The starting design is a helical minibinder of 94 residues, set against a DUF1905 domain-containing protein from Micrococcales.

Target: MRYRFESELRRWEARVHDDWYFVELPPEASAEIHEWADALPRAGFGAVKVVARVGGTRWSTSIFPSGAGTYSLVVGARVRRAEGLEPGALVPAEIELVG

Starting binder: SRLAEVDRQLERLGEIIRRLRRENPEYGRIYREAAAQRELLVERREYFDGENLRELRRYVEELEEEEEQGMDEAEAIYMNLMLQKLLEAVEANQ

The predicted pose of the binder on its target:
Amino acid sequence: MRYRFESELRRWEARVHDDWYFVELPPEASAEIHEWADALPRAGFGAVKVVARVGGTRWSTSIFPSGAGTYSLVVGARVRRAEGLEPGALVPAEIELVG
Amino acid sequence: SRLAEVDRQLERLGEIIRRLRRENPEYGRIYREAAAQRELLVERREYFDGENLRELRRYVEELEEEEEQGMDEAEAIYMNLMLQKLLEAVEANQ
Repeated sequence: MRYRFESELRRWEARVHDDWYFVELPPEASAEIHEWADALPRAGFGAVKVVARVGGTRWSTSIFPSGAGTYSLVVGARVRRAEGLEPGALVPAEIELVG
Repeated sequence: SRLAEVDRQLERLGEIIRRLRRENPEYGRIYREAAAQRELLVERREYFDGENLRELRRYVEELEEEEEQGMDEAEAIYMNLMLQKLLEAVEANQ
């Protein structure tokens, strides 16, 4: 199953060293993913394995439940550099569930 | 006591982080952040309430499971998010 969406690149300020960057999945996609994931063996932190794509960069990663009933996709420094992403940018993204 | 249990869980957390740092040098910056956040939690050990302690125990248990399965970069980053949220909750009790 694949989900395409656009979401703002958000920054979460770390206490000590580096900031973290992520996009949130849309609520409807998140609800479908959560229902799908309930049929799988339980993963730590409620993680769901995905293949993510932003622009020309694809990578295997996990998405995590956020406090708002949505999933968050962490966008690491390698992806941000490769795709020229800055906080506040609207990011077209695609994820594919791995199950 | 609560304080003794807090100390025990923080010690377990420290052992997990040290292993992860040693075994995953490519994620060293990420685990260094986690170690720093744990130190801040140790400094605030007396401000844990029952809810904070239950969350800490849950996080430590989940981390032990994830460590056995192998953690990817996103999981290591998410660990820091959870630790920072716990730290903020404990600081609210100061």

The binder's second helix lies along the target's R15 to D18 loop and W20. Its third helix meets the target's G44 and F45, and its fourth crosses the target's strand residues W12, W20, F64 and V74. Every structure and outcome here is computed, with nothing measured in a laboratory. Each round changes the running best, at first the starting design. Replaced residues always belong to the binder, and the partners they touch belong to the target.

## Round 1

What does R32→M + L40→R do in the second helix, where R32 rests against target H17 and L40 grazes R15? The prediction hardly moves, and the starting design stays. M32 has no steady partner and R40 only grazes R15, suggesting that neither position contributes much.

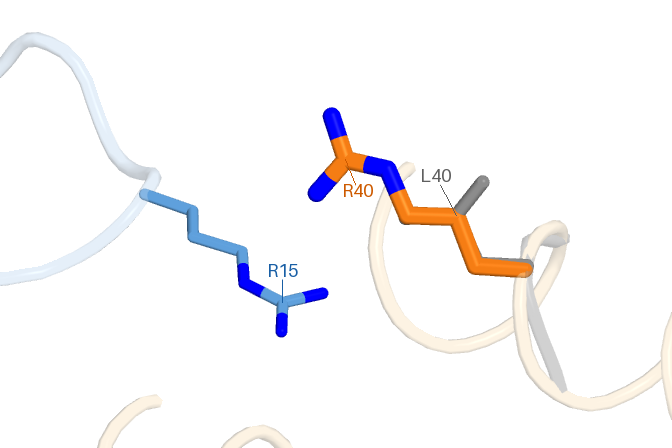
L40→R near target R15, with the old binder overlaid on the new pose, the old side chain gray, the new one orange and the target blue. Dashes in these pictures mark polar contacts in a single prediction; the text goes by what most predictions agree on, which may be fewer bonds.

## Round 2

In the fourth helix, A74 lightly brushes target T61, S62, F64 and V74. How does A74→Q fare? It is predicted to bind worse and is dropped. Q74 lies against F64, while binder Q84 stops packing against target R15. A longer side chain here may nudge the helix out of place.

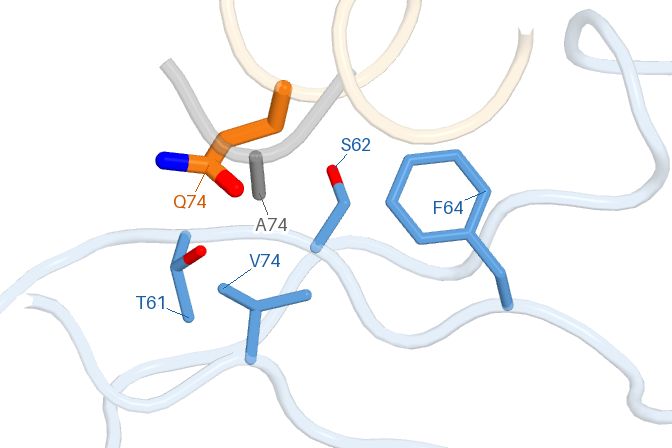
A74→Q among target T61, S62, F64 and V74.

## Round 3

E66, in the third helix, touches target G44 and hydrogen-bonds to its backbone. What follows from E66→A? It comes out ahead in the prediction and becomes the running best. A66 meets target F45, while binder E65 reaches G44 and binder Q69 reaches A43 and the G44 backbone. The small side chain probably lets the helix settle against this loop.

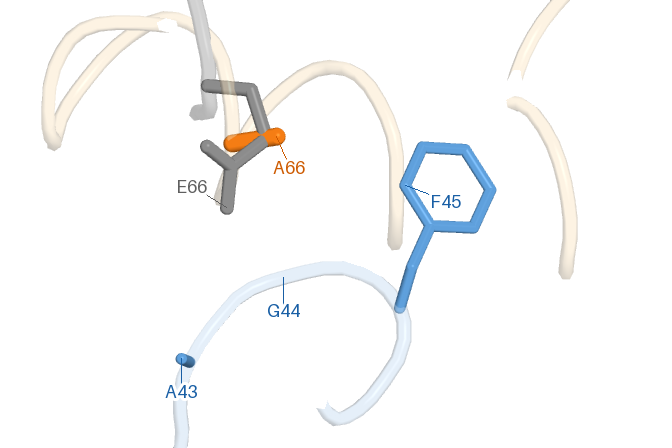
E66→A beside target A43, G44 and F45.

## Round 4

Second-helix E33 rests on target V16 and H17, and fourth-helix L81 on W12 and W20. What about E33→I + L81→M? The pair is predicted to bind better, and both carry forward. I33 adds W20, M81 keeps both tryptophans, and binder Q84 gains contact with W12. Closer nonpolar packing around the rings is plausible, though neither replacement can be credited alone.

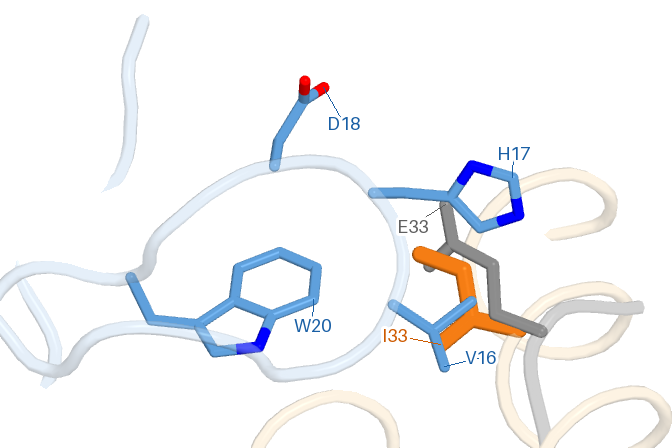
E33→I with target V16, H17, D18 and W20.

## Round 5

Third-helix E62 forms a salt bridge with target R42, touches F45 and hydrogen-bonds to the F45 backbone. Where does E62→L land? Behind in the prediction, so E62 stays. Leucine lies against G44 and F45 but can make neither polar bond, a loss that new contacts elsewhere apparently do not repay.

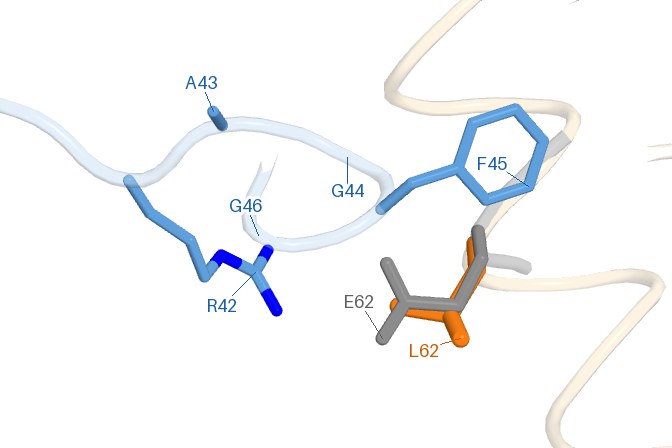
E62→L along the target loop from R42 to G46.

## Round 6

Q84, in the fourth helix, touches target W12, A14 and R15 and hydrogen-bonds to the E13 and R15 backbone. What does Q84→D bring? This variant is predicted to bind worse and is set aside. D84 hydrogen-bonds to W12 and forms a salt bridge with R15, but leaves E13 and A14. A short, charged side chain may cover this patch poorly.

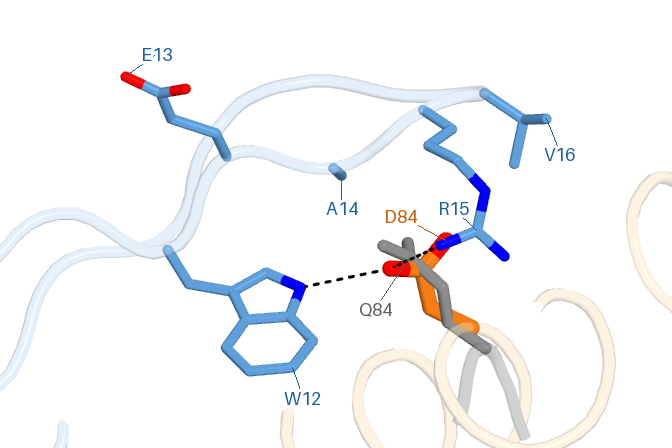
Q84→D beside target W12 through V16.

## Round 7

Farther along that helix, E91 forms a salt bridge with target R15. How does E91→K compare? It comes out behind in the prediction, and E91 remains. K91 finds no steady partner, although binder E88 now pairs with R15. The arginine likely prefers an acid here to another positive charge.

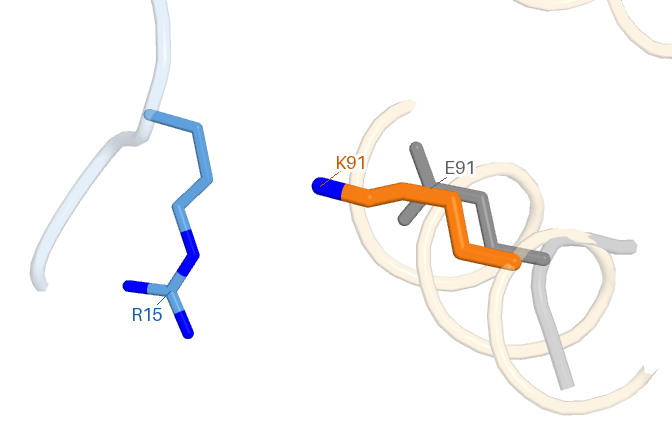
E91→K near target R15.

## Round 8

A66 sits against target F45, and fourth-helix I77 against W20 and V74. What happens with A66→R + I77→F? The pair is predicted to bind far worse, and neither is kept. R66 touches G44 and F45 but brings its positive charge near target K49, while F77 adds W12. Repulsion, crowding or both could be responsible.

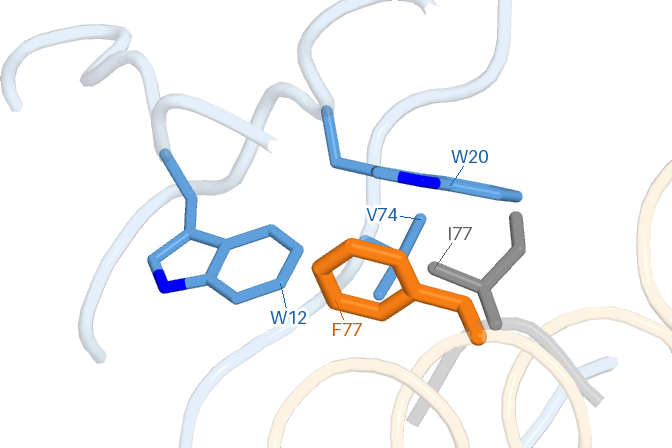
I77→F among target W12, W20 and V74.

## Round 9

Back in the second helix, Q37 leans on target V16. Does Q37→H change anything? It comes out behind in the prediction and is discarded. H37 still touches V16, while binder A74 gains target F64 and binder Y59 loses target F45. These contacts offer no clear explanation.

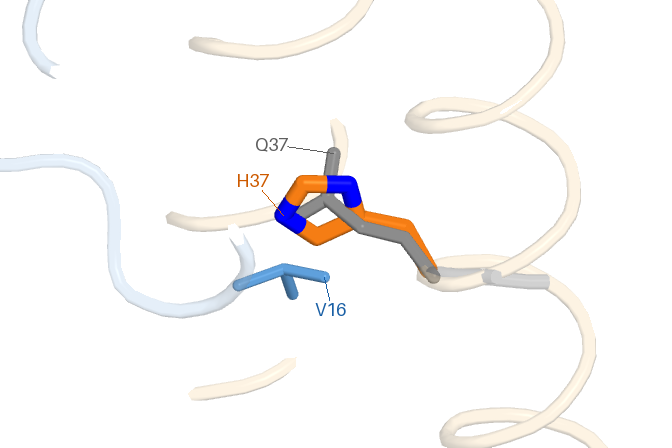
Q37→H next to target V16.

## Round 10

Fourth-helix Y78 lies against target F45 and F64 and hydrogen-bonds to the P65 backbone. What is the effect of Y78→E? The design is predicted to bind far worse, so tyrosine stays. E78 touches both rings but loses the hydrogen bond. The likely cost is a charge held against nonpolar surfaces, partly cut off from water.

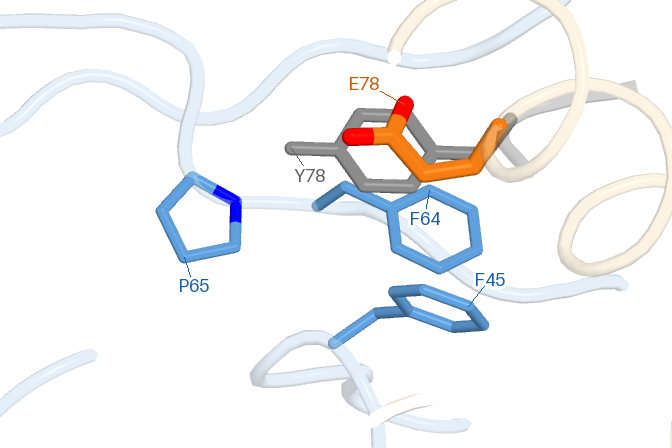
Y78→E with target F45, F64 and P65.

## Round 11

E65, in the third helix, rests against target G44. How does E65→I turn out? The prediction puts it ahead, making it the running best. I65 touches the same glycine, and binder Q69 loses target A43, so the contacts explain little. Perhaps a nonpolar side chain sheds water more easily against this loop.

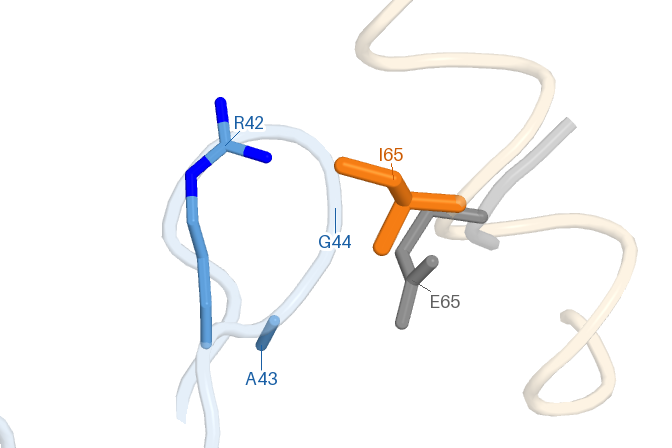
E65→I beside target R42, A43 and G44.

## Round 12

E62 still pairs with target R42 and holds F45 through packing and a backbone hydrogen bond. What would E62→W do? It comes out far behind in the prediction and is dropped. W62 keeps only the F45 packing, and binder I33 loses target V16 and W20. Beyond removing the polar bonds, the bulky ring may shift the whole binder.

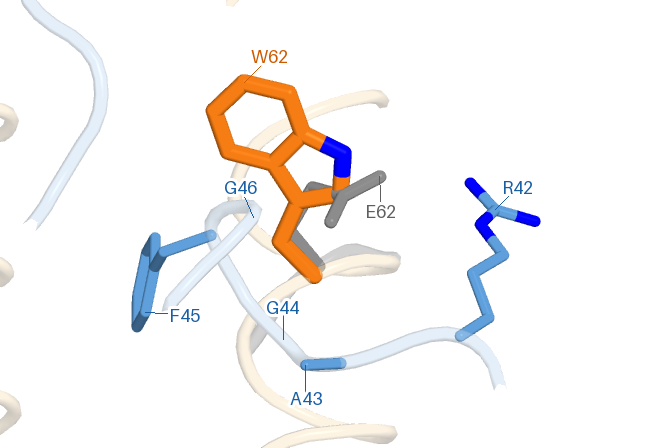
E62→W along target R42 through G46.

## Round 13

Fourth-helix E75 touches target A47 and F64 and forms a salt bridge with K49, while Y78 meets F45, F64 and P65. What comes of E75→Q + Y78→N? The pair is predicted to bind about as well as the running best, which stands. Q75 retains only A47, and N78 only F64. Position 78 may tolerate a neutral residue better than an acid, or a gain at 75 may mask a loss at 78.

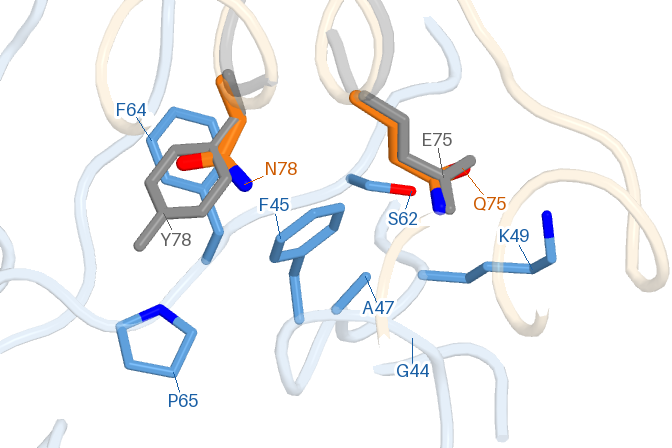
E75→Q + Y78→N with target F45, A47, K49, F64 and P65.

## Round 14

Third-helix E61 has no steady partner, and A74 skims target T61, S62 and F64. How does E61→Q + A74→F fare? It is predicted to bind far worse, and both are discarded. Q61 remains unengaged, while F74 presses on T61 and V74. Binder D72 loses a hydrogen bond to target S62, and binder I77 loses V74. Crowding at 74 seems likely, though the pair does not isolate it.

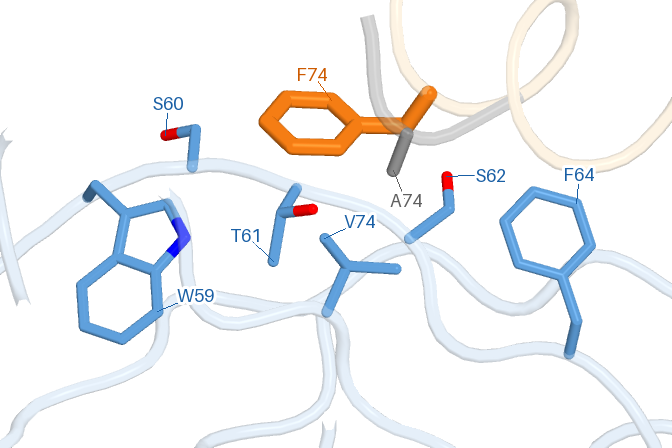
A74→F among target W59 through S62, F64 and V74.

## Round 15

Q84 still covers target W12, A14 and R15, with hydrogen bonds to the loop backbone. What about Q84→W? The two come out level in the prediction, and glutamine stays. W84 covers the same residues without those bonds, so its broad ring may make up for them.

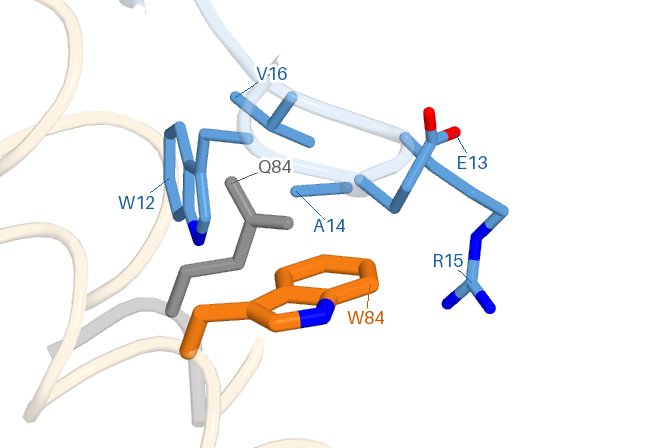
Q84→W beside target W12 through V16.

## Round 16

E75 lies against target A47 and F64 and pairs with K49. Where does E75→G leave the design? It is predicted to bind better and becomes the running best. G75 only brushes F64, and binder D72 also loses its salt bridge to K49, while binder A66 gains target G44. The contacts do not readily explain the gain, though removing the side chain may allow a closer fit nearby.

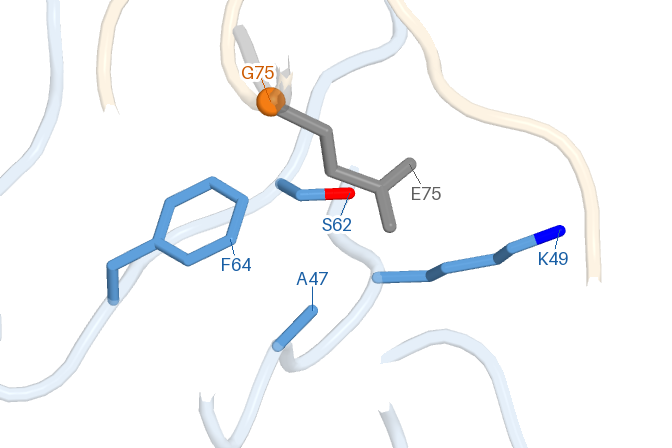
E75→G with target A47, K49, S62 and F64.

## Round 17

D72, in a binder loop, hydrogen-bonds to the side chain and backbone of target S62, while Q84 engages W12 through R15. What does D72→N + Q84→D give? The pair comes out behind in the prediction and is not kept. N72 loses the backbone bond, and D84 bonds to W12 and R15 but again leaves E13 and A14. Q84→D was unfavorable alone, so it could account for this result.

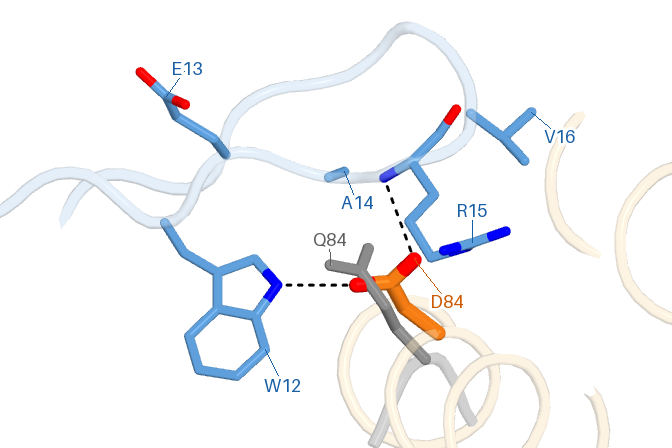
Q84→D near target W12, E13, A14, R15 and V16.

## Round 18

A74 makes only glancing contact with target T61, S62, F64 and V74. How does A74→W compare? It is predicted to bind far worse, so alanine stays. W74 reaches A47 and S62, but binder D72 loses its hydrogen bonds to S62 and binder A66 loses target G44. As with glutamine and phenylalanine, there appears to be too little room.

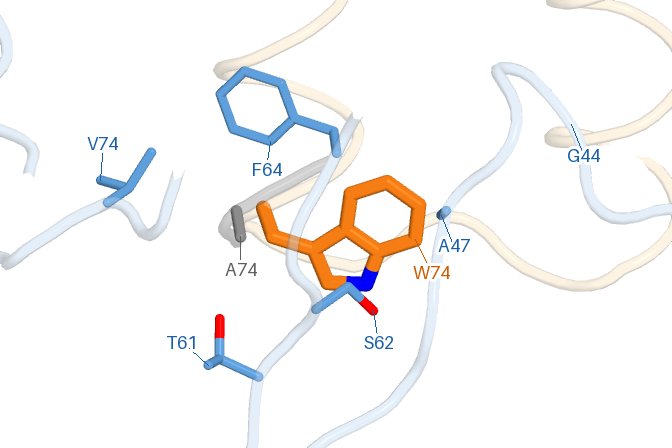
A74→W among target G44, A47, T61, S62, F64 and V74.

## What the target wants

The best design overall comes from round 16. It carries E33→I + E65→I + E66→A + E75→G + L81→M and is predicted to bind far better than the start.

Final binder: SRLAEVDRQLERLGEIIRRLRRENPEYGRIYRIAAAQRELLVERREYFDGENLRELRRYVEELEIAEEQGMDEAGAIYMNMMLQKLLEAVEANQ

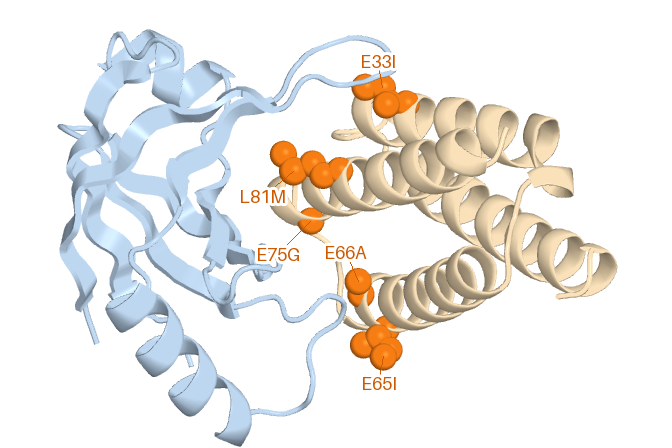
The final complex, with the target pale blue, the binder pale orange and side chains that differ from the start as orange spheres.

The predictions favor a largely nonpolar face over the target's aromatic residues. Binder I33, I77 and M81 gather around target W20, with M81 also on W12, although I33 and M81 are supported only as a pair. Binder Y78 covers target F45 and F64, and binder I65 suits the neighboring G44. Close by, small residues do best: alanine at binder positions 66 and 74, and glycine at 75.

They also favor acids at binder positions 62 and 91, facing target R42 and R15, and a neutral side chain at 84, glutamine or tryptophan, large enough to span target W12, A14 and R15. They disfavor bulk at 74, an acid at 78 or 84, a nonpolar residue at 62 and lysine at 91. Each salt bridge needs weighing in its own setting, since the best predicted design keeps those to the target's arginines and gives up those to its K49.